# Designing a minibinder against MraZ

Target, the division/cell wall cluster transcriptional repressor MraZ from Sandarakinorhabdus: MSNTSYTGYFVNAVDVKSRLSIPAVFRDVITARTATRQVVLGPGHAGRRCLVAYDETHSAKLKSDFDARHGASISAEAHAERAFLFGSTQTLGIDDAGRVVLPAGLKRAGGIGSHVLFVGGYEYFELWDPWTFMAHPLLVDGQRFMVEGELEARGLPLERPPERQSP

Starting binder, 70 residues: SISREKIKEKVEKAAKEIDVLKDPYRFFVKVIAAVDADLDDDDDDDDNDIYYLAYELAFEFFEKLAKERQ

Folding the sequences together gives this model.
């Protein structure tokens, strides 16, 4: 099966060691595109409190798009945008069980707690706290229904559960 | 290293210069640039935690502002 795009909605738990299973479908795309078990992870953009995840072939495209906007410029604007887009990402290894360890800083920056909703974006995918996603003001009904289905399949509430300070 | 309070000051300063809700991309770029300018350039180990804290605080500011405008 030739799948070269990240599509779909998936929910997985984050364990006590901050490990997170990447959906098998997304791991298959990474392998098909790169023949590696690596994923690049960084903070979300433009007010989307999430993490953005992609493979190295998408990294090359992002660099090309940046170069097209700025050329060889070393202006303050180009430097700042370079730091924003590329300076905050990390390349993570996916282990034999299909898991990554979420760096604590990224987990906080992305607002991620006990569970991750994976959202396919074709050339990349996103990692969200499911309830942050469900509260997003531009959420359309089709997305809501799909995410509600994923939460229900896992026995999870449709509304954000109360957060506890200690285990 | 840069304190949480200094990062909050940079977030607030950026919000005075950028209409945060109209141009959140430039708001985040300006926050990160301000943090980057204050980092010690002779320490190449790992500044990621400082950047992630800046993202965290910038997101919190953005979300509070967006909620107030609803």
């Amino acid at each position: 099966m030739s799948n070269t795009s990240y599509t779909g909605y998936f929910v997985n738990a984050v364990d006590v060691k901050s490990r997170l299973s990447i959906p098998a479908v997304f791991r298959d795309v990474i392998t098909a595109r790169t023949a590696t078990r690596q994923v690049v992870l960084g903070p979300g953009h433009a007010g989307r409190r999430c993490l953005v995840a992609y493979d190295e072939t998408h990294s090359a495209k992002l660099k090309s798009d940046f170069d097209a906007r700025h050329g060889a410029s070393i202006s303050a604007e180009a430097h700042a945008e370079r730091a924003f887009l590329f300076g905050s990402t990390q390349t993570l290894g996916i282990d034999d069980a299909g898991r990554v360890v979420l760096p604590a800083g990224l987990k906080r920056a992305g607002g991620i707690g006990s569970h991750v909703l994976f959202v396919g974006g074709y050339e990349y995918f996103e990692l969200w706290d499911p309830w942050t996603f469900m509260a997003h003001p531009l959420l359309v009904d089709g997305q809501r229904f799909m995410v509600e289905g994923e939460l229900e399949a896992r026995g999870l509430p449709l509304e954000r559960p109360p957060e506890r300070q200690s285990p | 290293s840069i304190s949480r309070e200094k990062i909050k000051e940079k977030v607030e300063k950026a919000a005075k210069e950028i209409d945060v809700l109209k141009d959140p991309y430039r708001f985040f770029v300006k926050v990160i640039a301000a943090v980057d300018a204050d980092l010690d350039d002779d320490d190449d180990d790992d500044d990621n935690d400082i950047y992630y804290l800046a993202y965290e605080l910038a997101f919190e500011f953005f979300e509070k502002l967006a909620k107030e405008r609803q």

The site on MraZ combines a loop running from Gly44 past Arg49, a helical surface around Ala80 and Phe84, the stretch from Gly87 to Gln90, and a helix bearing Arg108. The starting binder lays helix 2 mainly against target Ala80 and Phe84, while helix 4 reaches target Pro43, Ser88, Arg49 and Arg108.

All structures and binding effects here are computed, and none has been measured. Substitutions always refer to the binder, and each variant is compared with its parent, the best design so far.

## 1. What does Ile32Val + Tyr55Met + Phe59Gln + Phe62Leu do?

Prediction: This variant is predicted to impair binding. In the parent, binder Ile32 and Tyr55 cover target Phe84, while binder Phe59 and Phe62 lie against target Gly47. Removing three aromatic rings and shortening the isoleucine may cost too much packing, but the variant cannot be placed reliably, so its contacts are unknown.

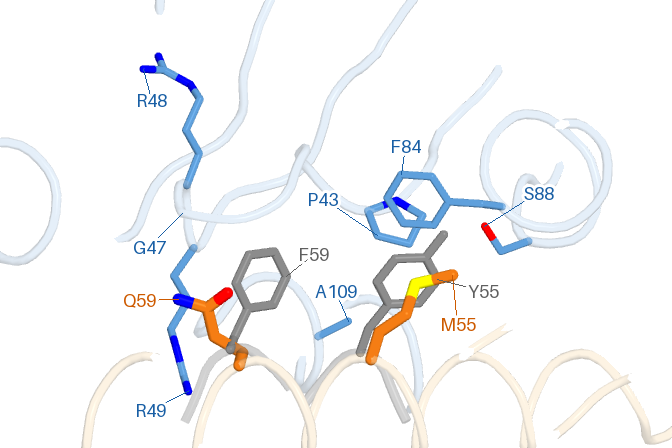
Tyr55Met and Phe59Gln near target Pro43, Arg49 and Phe84, with old side chains gray, new ones orange and target residues blue. In every panel, a dashed line is a polar contact in that particular model; the description keeps to bonds found in a majority of the models.

## 2. How does Asp49Glu + Tyr55Phe fare?

Prediction: The pair is predicted to improve binding and becomes the parent. Binder Asp49 has no lasting contact, whereas glutamate, one carbon longer, forms a salt bridge with target Arg108. Binder Phe55 gives up the tyrosine's hydrogen bond to the target Phe84 backbone but still rests on target Pro43, Phe84 and Ser88. Either substitution could supply the gain.

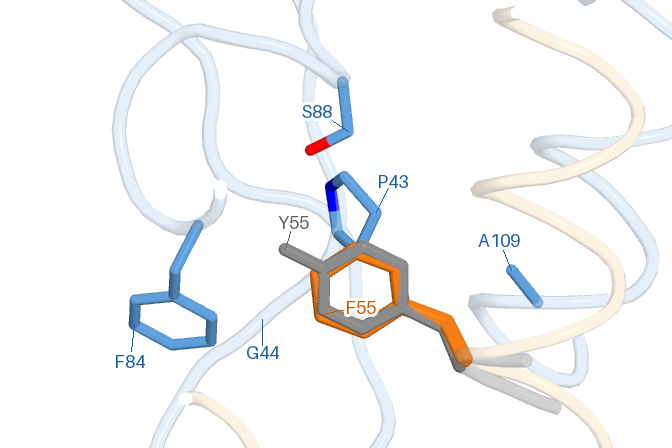
Tyr55Phe beside target Pro43, Phe84 and Ser88.

## 3. What follows from Phe28Tyr + Ile32Trp + Phe62Leu?

Prediction: Together these are predicted to impair binding. Binder Tyr28 and Trp32 add contacts with target Gly47 and Ser88, respectively, but binder Leu62 only grazes Gly47. Binder Ala33 and Asp36 also lose target Ala80 and His79, suggesting that the bulkier side chains shift helix 2.

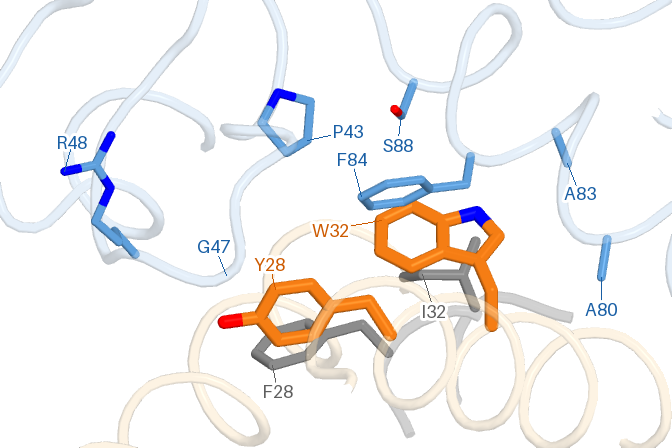
Ile32Trp and Phe28Tyr near target Gly47, Phe84 and Ser88.

## 4. What about Leu39Ala + Asn48Asp + Leu57Tyr + Phe59Ala?

Prediction: Binding is predicted to be impaired, and no dependable arrangement of the complex emerges. Of the replaced residues, only binder Phe59 makes substantial contact, along target Gly47 to Arg49. Losing that ring is a plausible cause, though the other substitutions may contribute.

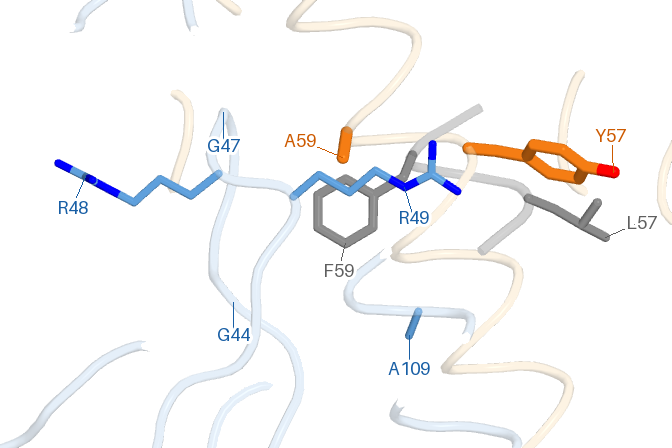
Phe59Ala and Leu57Tyr with target Gly47, Arg48 and Arg49.

## 5. How does Phe55Arg + Phe59Asp compare?

Prediction: This pair is predicted to impair binding. Binder Arg55 gains a hydrogen bond to the target Gly44 backbone but loses target Ser88, and binder Asp59 retains only target Arg49. Burying charges means stripping away water, a cost these contacts may not repay.

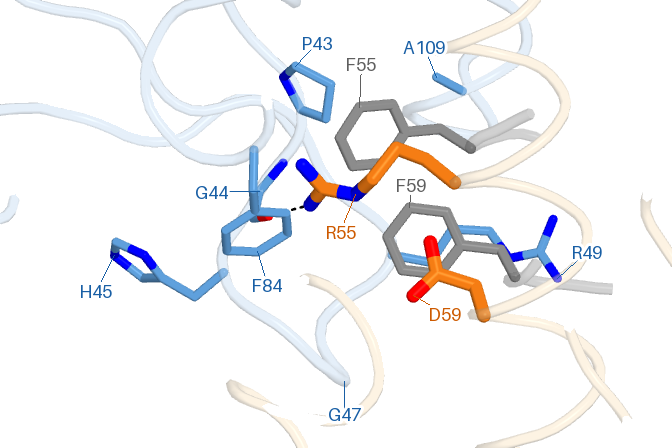
Phe55Arg and Phe59Asp near target Gly44, Arg49 and Phe84.

## 6. What is the effect of Phe28Met + Phe55Trp?

Prediction: The predicted effect is to impair binding. Binder Met28 keeps target Phe84 and adds Ala46. Binder Trp55 leaves target Phe84 and Ser88 for Gly44, Leu51 and Ala109, while binder Tyr52 loses target Pro43. The larger ring may disturb its neighbor's fit.

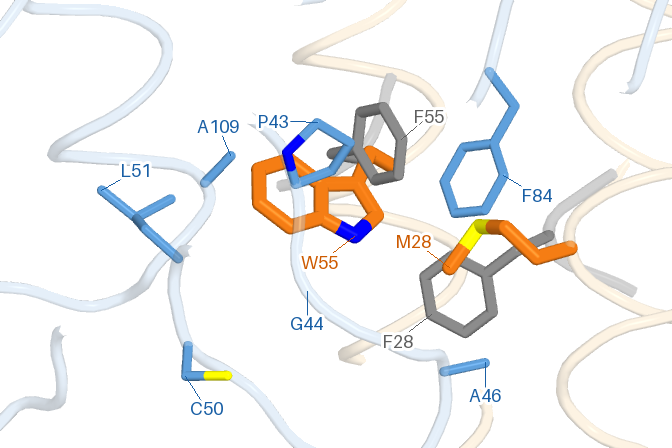
Phe55Trp and Phe28Met among target Pro43, Ala46, Leu51 and Phe84.

## 7. What happens with Asn48Lys + Leu53Glu + Glu60Asp?

Prediction: These substitutions are predicted to improve binding and are carried forward. Where asparagine merely brushes the target, binder Lys48 hydrogen-bonds to the backbone of target Gly87 and Thr89 and lies against Gln90. Its long reach and terminal amine suit backbone oxygens. Binder Asp60 turns a marginal contact with target Arg49 into a salt bridge, while position 53 has no steady partner before or after. Their individual shares are unknown.

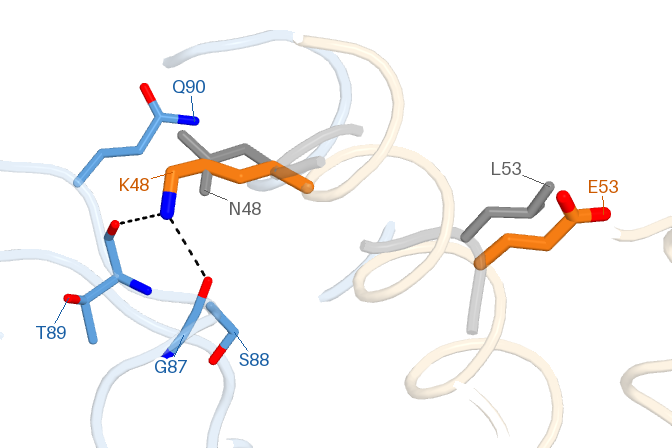
Asn48Lys and Leu53Glu with target Gly87, Thr89 and Gln90.

## 8. How does Glu49Asn + Tyr52Thr fare?

Prediction: Binding is predicted to be about unchanged, so the parent stays. Binder Asn49 loses the salt bridge to target Arg108. Binder Thr52 keeps target Gly105 and Leu106 but lacks the tyrosine's contact with Pro43 and hydrogen bonds to Ser88 and Gln90. The contacts do not explain why these losses are tolerated.

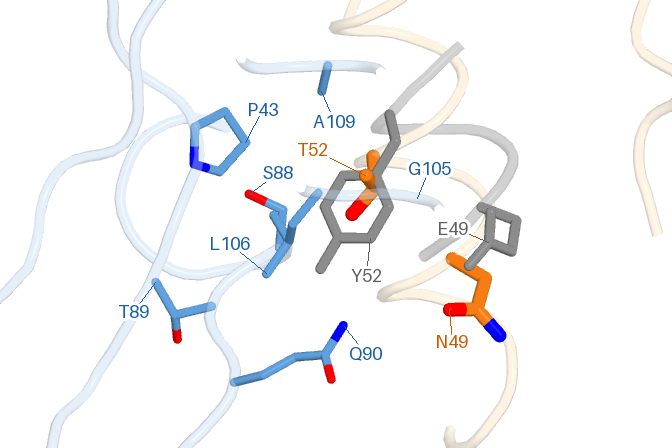
Tyr52Thr and Glu49Asn near target Ser88, Gln90, Gly105 and Leu106.

## 9. What does Val29Asp + Lys48Asp + Phe59Ala + Asp60Glu do?

Prediction: It is predicted to impair binding greatly, leaving the binder's placement uncertain. Binder Asp29 puts a charge where valine meets target Ala80 and Phe84, binder Asp48 cannot donate lysine's hydrogen bonds, and binder Ala59 has little with which to cover the target loop. The salt bridge from binder position 60 may also suffer. Any of these could contribute.

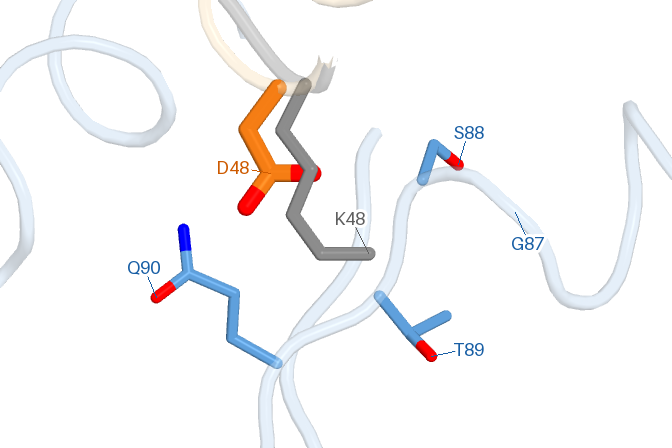
Lys48Asp, laid onto the parent's pose, beside target Gly87, Thr89 and Gln90.

## 10. What about Arg26His + Phe62Val?

Prediction: The two are predicted to impair binding. Binder His26 loses arginine's salt bridge to target Glu77, and binder Val62 scarcely reaches target Gly47, where the ring sits in the parent. Both replacements may be too short for their partners.

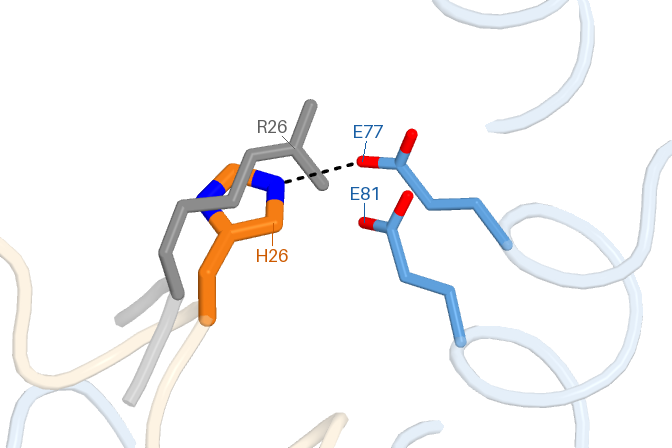
Arg26His near target Glu77 and Glu81.

## 11. What follows from Tyr52Asp + Phe59Asp?

Prediction: Binding is predicted to be severely impaired, with no trustworthy model of the complex. In the parent, binder Tyr52 spans target Pro43, Ser88, Gly105 and Leu106, and binder Phe59 covers the loop around target Gly47. Short, charged side chains probably suit these surfaces poorly.

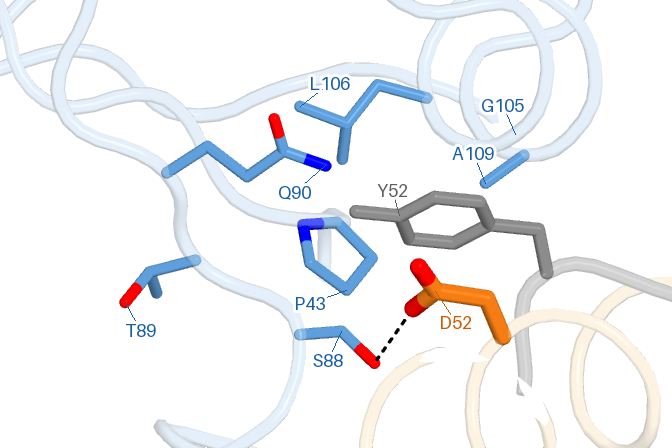
Tyr52Asp among target Pro43, Ser88, Gly105 and Leu106.

## 12. How does Lys30Arg + Glu56Ile compare?

Prediction: This variant is predicted to improve binding and takes over as parent. Binder Glu56 by now only skims target Arg49 and Arg108, whereas isoleucine settles against target Arg108 and Ala109, plausibly matching their nonpolar portions. Binder Glu53 also gains a salt bridge with target Arg108. Binder position 30 has no steady contact in either design, though its contribution cannot be excluded.

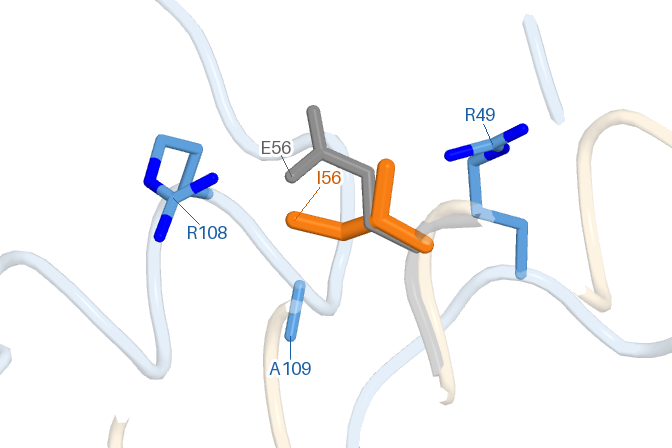
Glu56Ile beside target Arg49, Arg108 and Ala109.

## 13. What is the effect of Tyr52Ala + Asp60Leu?

Prediction: The pair is predicted to impair binding sharply. Binder Ala52 retains only target Gly105, losing both hydrogen bonds and most of the ring's packing. Binder Leu60 forfeits the salt bridge to target Arg49, and binder Lys48 loses its bond to target Gly87. Helix 4 thus appears to loosen at several points.

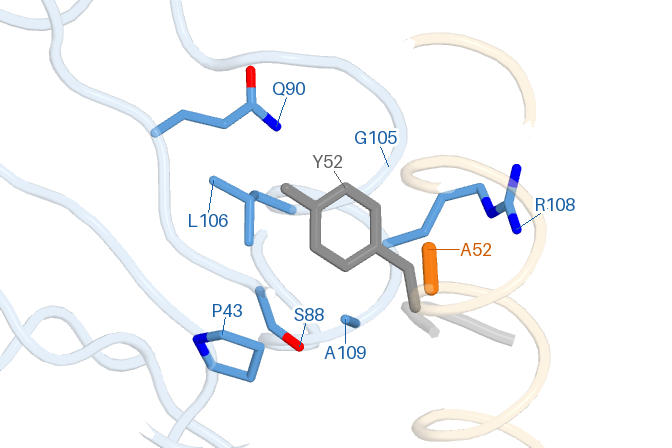
Tyr52Ala near target Pro43, Ser88, Gln90 and Gly105.

## 14. What happens with Lys48Asp + Ala66Lys?

Prediction: A large impairment of binding is predicted. Binder Asp48 loses the hydrogen bonds to target Gly87 and Thr89, whose backbone oxygens may repel it. Binder Lys66 gains only a glancing contact with target Pro137, and nearby binder Glu63 loses its salt bridge to target Arg49, so both substitutions may matter.

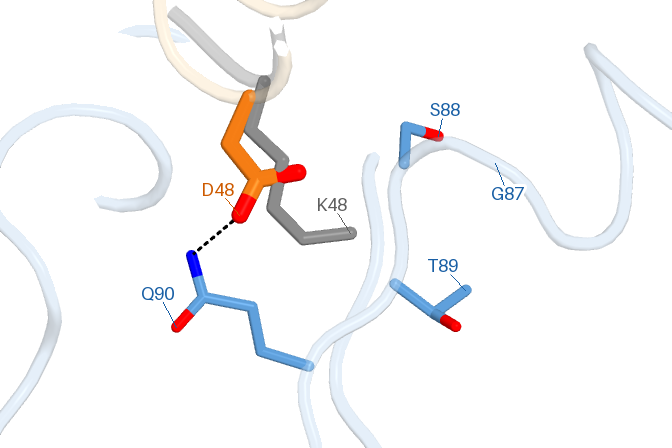
Lys48Asp beside target Gly87, Thr89 and Gln90.

## 15. What does Asp36Leu + Asp44Ala + Phe59Asn + Phe62Tyr do?

Prediction: The combination is predicted to improve binding and becomes the parent. Binder Asn59 replaces the ring's packing with hydrogen bonds to the backbone of target His45 and Gly47, while touching Ala46 and Arg49. A neutral amide seems well matched to this loop. Binder Leu36 meets target Ala80 instead of Ala83, binder Tyr62 keeps target Gly47, and binder position 44 still has no steady contact. No single substitution can be credited.

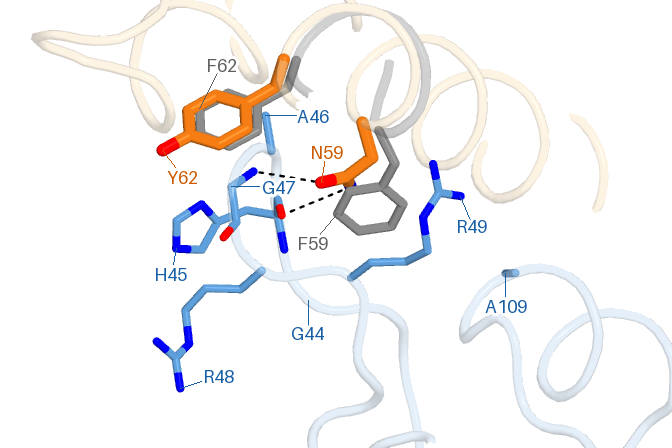
Phe59Asn and Phe62Tyr along target His45, Ala46, Gly47 and Arg49.

## 16. How does Tyr25Phe + Phe28Leu + Phe55Gln + Ala58Leu fare?

Prediction: These changes are predicted to impair binding. Binder Phe25 lacks the hydroxyl that bonds to target Glu81, and binder positions 25, 28 and 55 all lose target His45. Binder Gln55 bonds to the target Gly44 backbone and binder Leu58 reaches target Ala46, apparently without making up the loss.

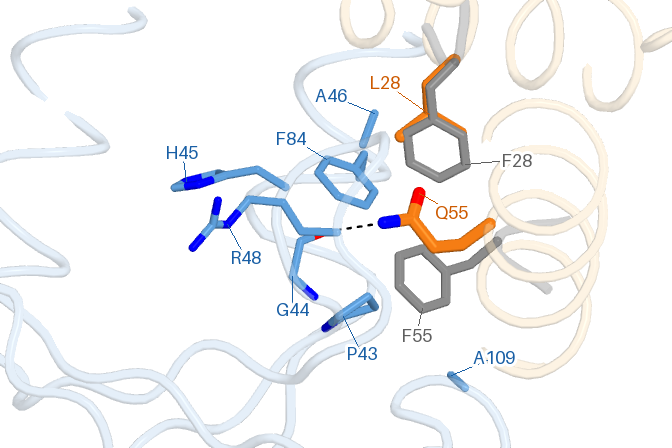
Phe55Gln and Phe28Leu near target Gly44, His45, Ala46 and Phe84.

## 17. What about Lys48Ser + Ala58Asn?

Prediction: Binding is predicted to be impaired. Binder Ser48 loses the hydrogen bonds to target Gly87 and Thr89, probably because it is too short. Binder Asn58 finds no steady partner, and binder Tyr25 and Phe28 lose target His45.

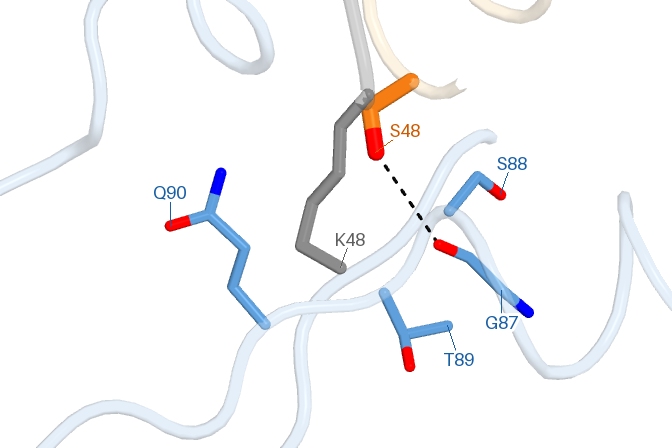
Lys48Ser beside target Gly87, Ser88 and Thr89.

## What does this target want from a binder?

Variant 15 is the best overall and is predicted to bind far better than the starting design. It also carries the substitutions of variants 2, 7 and 12.

Final sequence: SISREKIKEKVEKAAKEIDVLKDPYRFFVRVIAAVLADLDDDDADDDKEIYYEAFILANDFYEKLAKERQ

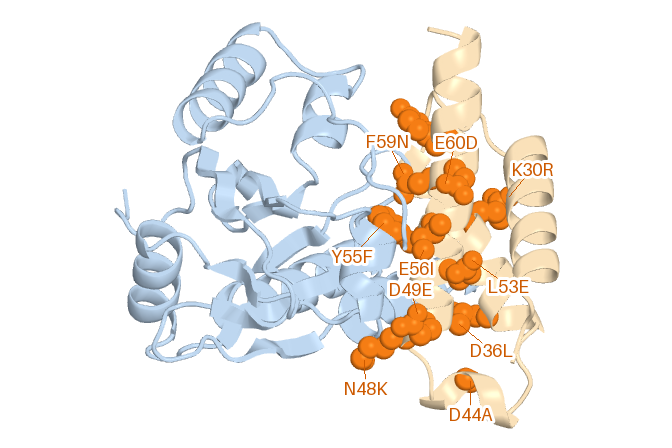
The final complex, with the target pale blue, the binder pale orange and side chains that differ from the start as orange spheres.

The predictions favor a nonpolar center bordered by backbone hydrogen bonds and salt bridges, though each preference is inferred from grouped substitutions. Binder Phe28, Ile32 and Tyr51 cover target Phe84, binder Phe55 rests on target Pro43, and binder Ile56 meets target Arg108 and Ala109. Binder Tyr52 makes broad contact, although threonine is tolerated alongside Glu49Asn.

Around this center, they favor a long hydrogen-bond donor, lysine, at binder position 48 for target Gly87 and Thr89. Against the target's Gly47 loop, they favor asparagine at binder position 59, where phenylalanine also serves, and an aromatic ring at 62. Binder Glu49 and Glu53 pair with target Arg108, binder Asp60 and Glu63 with target Arg49, and binder Tyr25 and Arg30 with target Glu81 and Glu77, respectively.

The predictions disfavor binder variants with aspartate or serine at 48, alanine or aspartate at 52 or 59, tryptophan at 32 or 55, a nonaromatic replacement at 55, or leucine or valine at 62.